User: The target is a SKP1-like protein from Poaceae, the grass family.

Target sequence: MAAMAAEGEKKMITLKSSDGEEFEVEETVAMESQTIRHMIEDDCADNGIPLPNVNSKILSKVIEYCNKHVHATAAAKAANPSDGDANPAAANNSSTTAAPGEDLKNWDADFVKVDQATLFDLILAANYLNIKGLLDLTCQTVADMIKGKTPEEIRKTFNIKNDFTPEEEEEIRRENQWAFE

Starting minibinder: EEEDDDEKERFAAVATIIVENALKRSKDTFDLEFLKNLFIFALFFGPDPTKKTRKKFKKLFKLRR

The two are predicted to dock like this:
Amino acid sequence: MAAMAAEGEKKMITLKSSDGEEFEVEETVAMESQTIRHMIEDDCADNGIPLPNVNSKILSKVIEYCNKHVHATAAAKAANPSDGDANPAAANNSSTTAAPGEDLKNWDADFVKVDQATLFDLILAANYLNIKGLLDLTCQTVADMIKGKTPEEIRKTFNIKNDFTPEEEEEIRRENQWAFE
Amino acid sequence: EEEDDDEKERFAAVATIIVENALKRSKDTFDLEFLKNLFIFALFFGPDPTKKTRKKFKKLFKLRR
């Protein structure tokens, strides 16, 4: 039997999406969510954890992110053991050994190449589930999309109706002149 | 008709999350133009910003000046 690299035996957690699909995930993967972590610690996971605000499409992508990040971290620890590495051949060919952070950054960049609606749903899911890495990634992606745009350009980009009167917008600008130069 | 209100409410929730996430991540590393853009974004697209949020932005701006 292969030696466990980090934890003991793998424990599985069932997550139930809002549209009724069930997903079996490793407990360590599920623990990337602080919300799910708290439910596990309160013994509320025995019959599966319902996630009423996350449909199966979005939940599968959230699980994909958490799986990738948990297993990439575990692979990095295995590849770089504390005993100085029994892999002296890697020193001869180390130019091809990717830094774990660089590979993960490229993966993250591809992961957020999704349509706008999916990106917003991922933000909502990451916030609901309290998954810091996913939230940081998706929020920064949208922040990059709005960079340098006026409020009206943002409304057109995201198809948002303007409910401010001209007087209300003028007051906002007057009260906050320092931000508009 | 009622679908327009749902989309606006959804965007406001997303906008609030983006602003709060940026404030948590911001230290002295964010540039001044990014902070201005984010503050303007919060003024127009977030739900009514709290006094705490407005003070946080003003403090960040004063420290960088």

All structures and effects on binding here are computed predictions, with nothing measured.

In the first round, is the binder with I17V+L43F predicted to hold onto the target as well as before?

Model: No, it is predicted to hold on less well, so the starting sequence remains the working design. The binder's smaller Val17 still touches target Ile123 and Asn127. In helix 2, Leu43 meets target Ile172 and Asn176, whereas Phe43 keeps only Ile172. The ring may fit less well there, though either mutation could be responsible.

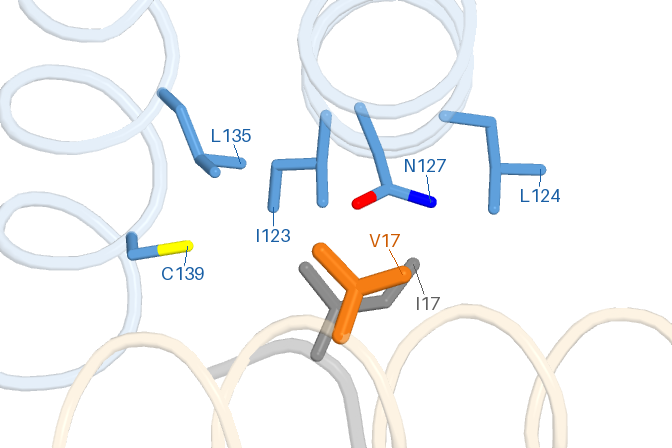
I17V beside target Ile123, Leu124 and Asn127, with the old side chain gray, the new one orange and target residues blue. Each close-up shows one of several predicted models, with close polar atoms joined by dashes; the discussion ignores those that don't recur across predictions.

User: Does N21W+F34A compromise predicted recognition of the target?

Model: No, predicted recognition improves, and this becomes the working design. In the binder's first helix, Trp21 keeps Asn21's hydrogen bond to target Asp136 and its contact with Cys139, while also lying against Asp136 and Gln140. Ala34 gives up Phe34's contact with target Ala143. The broad indole plausibly outweighs that loss, but the two mutations are not tested separately.

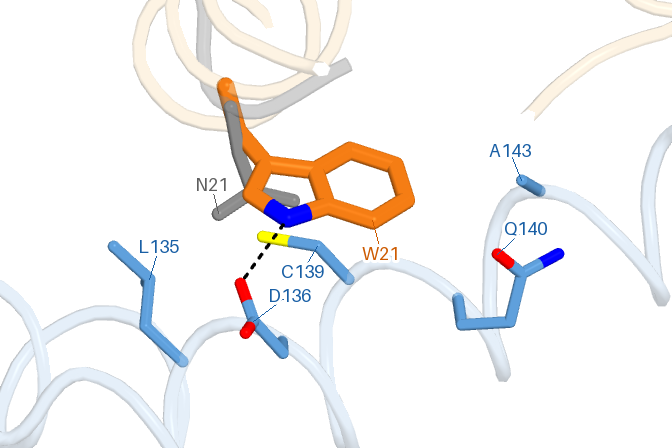
N21W with target Asp136, Cys139 and Gln140.

User: In the model, does F11I+I17Y+D31Q+I40V tighten or loosen the complex?

Model: It loosens the modelled complex greatly, and the working design stays. No reliable binding arrangement emerges, so the new contacts cannot be read. Three mutations alter hydrophobic anchors: binder Phe11 on target Phe120, Phe158 and Ile160; Ile17 on Ile123, Leu124 and Asn127; and Ile40 on Pro151 and Phe180. The binder's loop residue Asp31 has no lasting contact to lose.

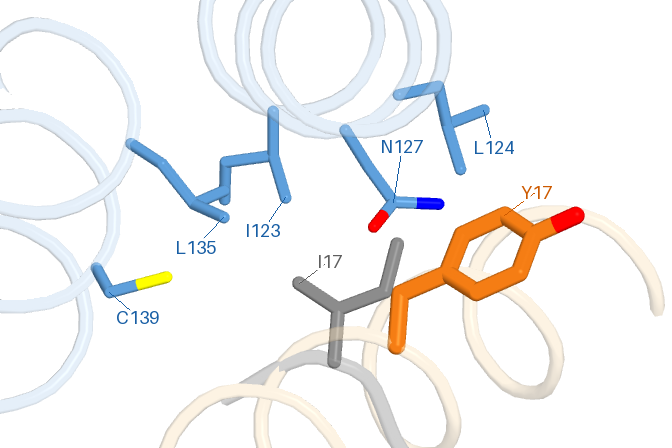
I17Y near target Ile123, Leu124 and Asn127.

User: Is R10Q+F11I+F39W+F45P predicted to improve on the working design?

Model: No, it is a large predicted step backward and is dropped. Binder Gln10 loses arginine's salt bridge to target Asp121 and hydrogen bond to the Ala117 backbone. Ile11 misses target Phe158, and Trp39 keeps target Trp178 but loses Asn176 and Ala179. Pro45 abandons target Pro151, Ile154 and Arg155, and proline may also distort helix 2. With so many losses, no single cause stands out.

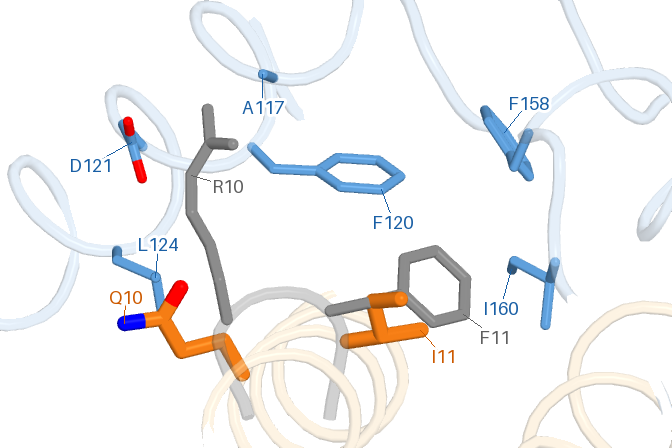
R10Q and F11I with target Ala117, Phe120, Asp121 and Phe158.

User: Is F11W+F44W expected to keep as good a grip on the target?

Model: No, its predicted grip is much weaker, so neither mutation is kept. In helix 2, binder Phe44 nestles among target Pro151, Phe164, Glu169, Ile172 and Phe180. Trp44 picks up Arg155 but loses Phe164, Ile172 and Phe180, while binder Trp11 loses target Phe158. Tryptophan may be too bulky for one or both sites.

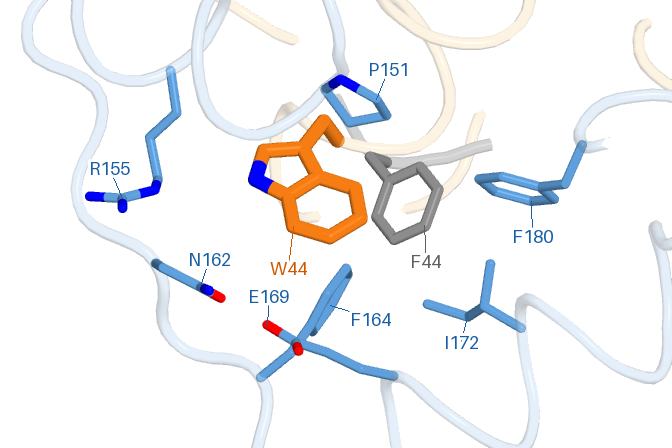
F44W amid target Pro151, Arg155, Phe164, Ile172 and Phe180.

User: Does modelled recognition suffer with E7R+F11M+V14I+F61I?

Model: No, modelled recognition improves, and all four enter the working design. In binder helix 1, flexible Met11 retains target Phe120, Phe158 and Ile160, unlike isoleucine or tryptophan. Ile14 offers an extra carbon to the same target Phe120, Ile123 and Leu124, and Arg7 reaches target Asn159, where glutamate had no stable partner. In helix 3, Ile61 stays on target Trp178. Better hydrophobic fit is plausible, but the credit belongs to the set.

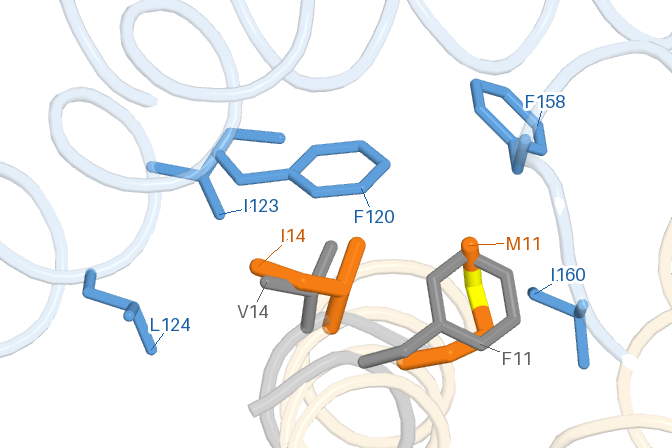
F11M and V14I against target Phe120, Ile123, Leu124, Phe158 and Ile160.

User: Does D4L+F44Y+F57L+I61L make the computed complex tighter or looser?

Model: The computed complex is much looser, and the variant is set aside. Binder Tyr44 hydrogen-bonds to target Arg155 and keeps Pro151, but leaves Phe164, Glu169, Ile172 and Phe180. Like tryptophan, it may be too large for that pocket, and its hydroxyl is costly to bury. Binder Leu4 also loses target Lys161, and Leu57 loses a faint contact with target Trp178, which Leu61 still touches.

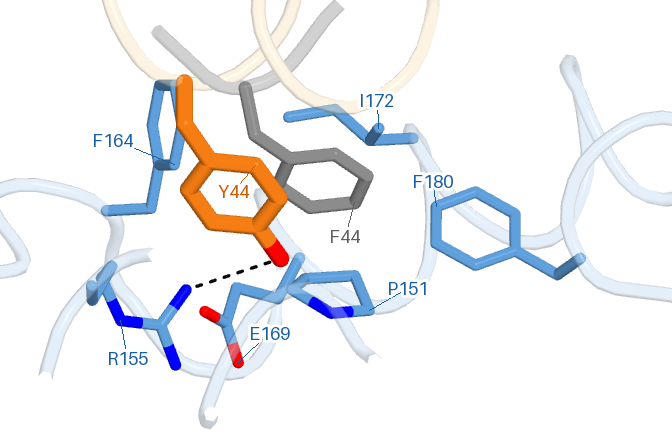
F44Y with target Pro151, Arg155, Phe164, Ile172 and Phe180.

User: Do the predictions put K8E+W21N+R25Q+R65M ahead of the working design?

Model: No, they put it far behind, so nothing carries forward. Three binder salt bridges disappear: Lys8 to target Asp163, Arg25 to Asp136, and Arg65 to Glu181. Glu8 now puts a negative charge near Asp163, Gln25 only hydrogen-bonds to Asp136, and Met65 has no regular contact. Returning to Asn21 also gives up packing against target Asp136 and Gln140. Both lost charge pairing and lost coverage may contribute.

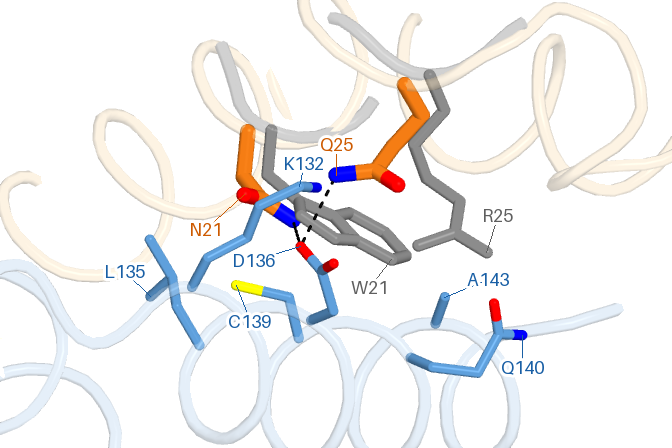
W21N and R25Q near target Asp136, Cys139 and Gln140.

User: With F30S+K58Q, is the binder predicted to hold on as firmly?

Model: No, its predicted hold is weaker, and the working design stands. The binder's loop residue Phe30 only grazes target Gln140, and Ser30 loses even that. Gln58 rests on target Trp178, as lysine does. These small local changes explain little, although the salt bridge from binder Arg25 to target Asp136 also disappears.

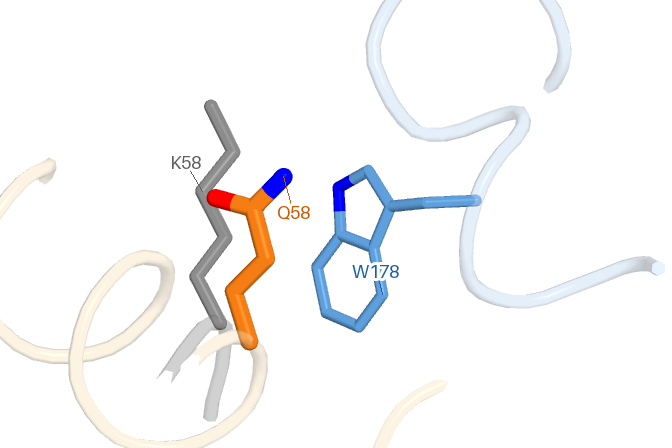
K58Q beside target Trp178.

User: Does K8S+F39M+F41L+F45L impair recognition in the model?

Model: Yes, modelled recognition is severely impaired, and these mutations are discarded. Helix 2 of the binder loses three rings. Met39 keeps only target Trp178, Leu41 keeps Ile154 but loses Ile146, and Leu45 keeps Ile160 but loses Pro151, Ile154 and Arg155. These side chains are still hydrophobic, but apparently cover too little surface. Binder Ser8 also forfeits the salt bridge to target Asp163.

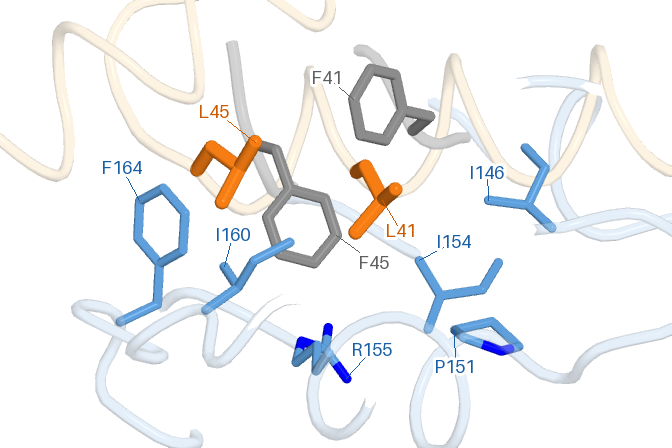
F45L and F41L with target Ile146, Pro151, Ile154, Arg155 and Ile160.

User: Does N37S tighten or loosen the modelled complex?

Model: It tightens the modelled complex and joins the working design. In binder helix 2, Asn37 hydrogen-bonds to the backbone of target Ile146. Ser37 bonds to the Gly148 backbone instead, while still touching Ile146 and Lys147. Binder Glu33 and Ala34 gain contacts with this target loop, suggesting that the shorter side chain lets the helix settle closer. This mutation comes alone, so it earns the credit.

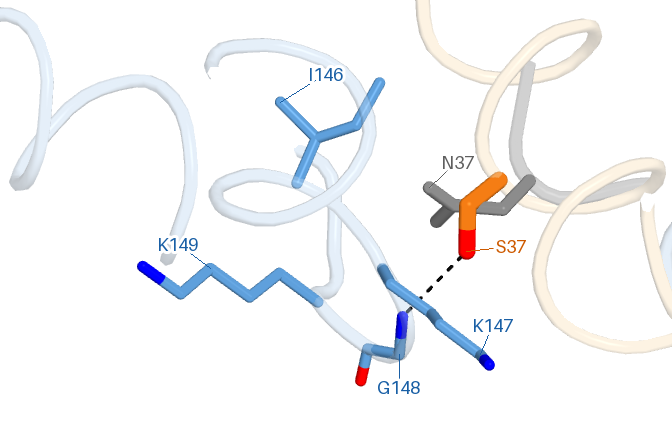
N37S next to target Ile146, Lys147 and Gly148.

User: Is F57I a predicted improvement?

Model: No, it is predicted to be a major setback, so Phe57 stays. That ring in binder helix 3 lies against target Trp178, which Ile57 no longer reliably reaches. Farther away, binder Met11 loses target Phe158 and binder Ile14 loses target Ile123. One missing local contact seems too little for so large an effect, so the ring may also support the binder's overall shape.

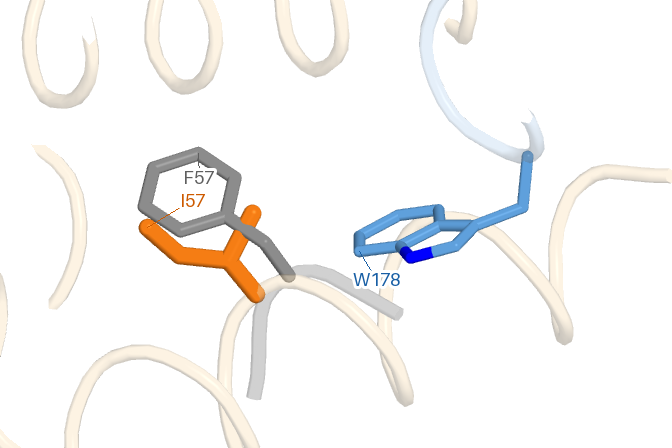
F57I near target Trp178.

User: Is R25E+L38I expected to hold the target as well as the working design does?

Model: Yes, about as well in the prediction, and the working design is unchanged. The binder's loop residue Arg25 forms a salt bridge with target Asp136 but sits near positive Lys132. Glu25 reverses this, pairing with Lys132 while sitting near negative Asp136. Either charge gets one attraction and one repulsion, which may explain the tie. Binder Ile38 touches target Ala143, just as leucine does.

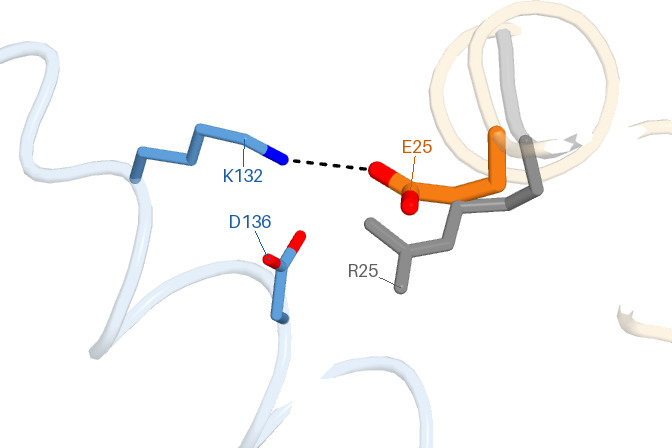
R25E with target Lys132 and Asp136.

User: Does F39Y compromise computed recognition?

Model: No, computed recognition is essentially unaffected, and the working design keeps Phe39. Binder Tyr39 preserves the contacts with target Asn176, Trp178 and Ala179 and adds a hydrogen bond to Asn176. However, binder Arg54 loses its own hydrogen bond to that residue, so one bond may simply replace another.

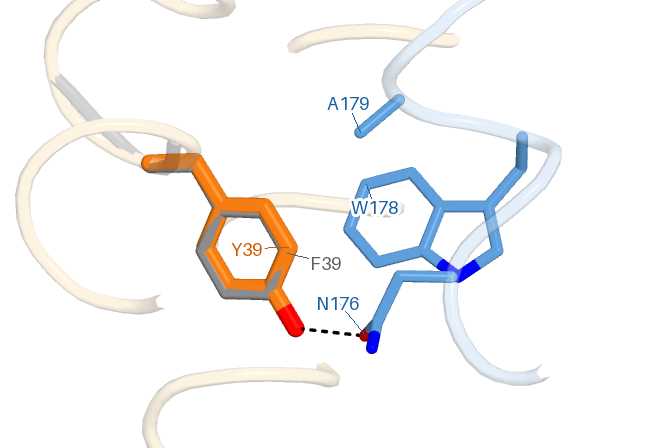
F39Y against target Asn176, Trp178 and Ala179.

User: Is the predicted complex tighter or looser with F45D?

Model: The predicted complex is far looser, so Phe45 is retained. This binder ring spans target Pro151, Ile154, Arg155 and Ile160, whereas Asp45 touches only Ile160 and forms no salt bridge with Arg155. A short, charged side chain probably suits this largely hydrophobic patch poorly. Proline and leucine shed the same three partners, but here the mutation is isolated.

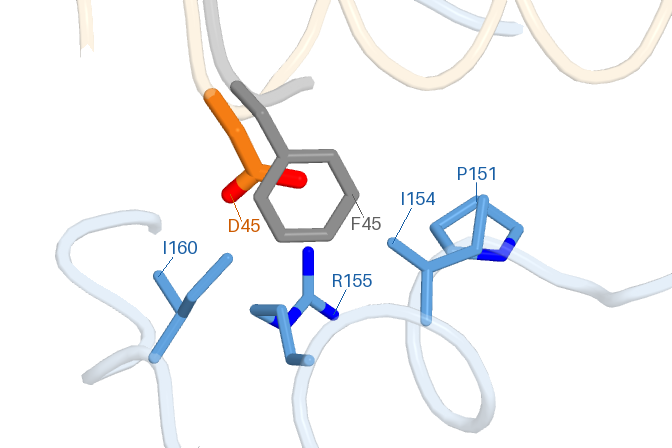
F45D with target Pro151, Ile154, Arg155 and Ile160.

User: Which design comes out best overall?

Model: The working design carrying E7R+F11M+V14I+N21W+F34A+N37S+F61I. It is predicted to bind far better than the start, and its interface is modelled with confidence.

Final sequence: EEEDDDRKERMAAIATIIVEWALKRSKDTFDLEALKSLFIFALFFGPDPTKKTRKKFKKLIKLRR

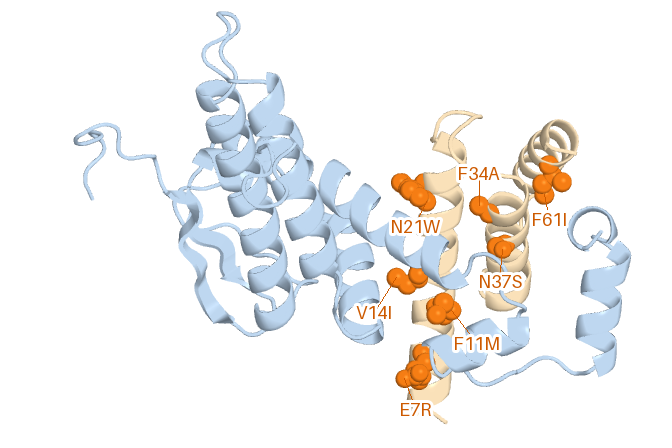
The whole final complex, with the target pale blue, the binder pale orange and side chains that differ from the start as orange spheres.

User: What does this target want from a binder?

Model: The predictions favor broad, closely fitted hydrophobic contact. On binder helix 1, that means Met11, Ile14, Ile17 and Ile18 along the target surface around Phe120, Ile123 and Val142, with Trp21 over Cys139 and Gln140. Helix 2 is best served by phenylalanines at 41, 44 and 45, covering target Ile146, Pro151, Ile154, Phe164 and Phe180. Binder position 39 accepts phenylalanine or tyrosine, and 37 favors a small serine that bonds to the target backbone. On helix 3, the predictions favor Phe57 against target Trp178.

The best design also pairs binder Lys8, Arg10 and Arg65 with target Asp163, Asp121 and Glu181, while position 25 appears to tolerate either charge.

The clearest things to avoid are aspartate at binder position 45 and isoleucine at 57, each predicted to be very damaging alone. Larger rings at 44, isoleucine or tryptophan at 11, smaller side chains in place of helix 2's phenylalanines at 39 and 41, and removal of those salt bridges also look unfavorable, though that evidence comes from combined mutations.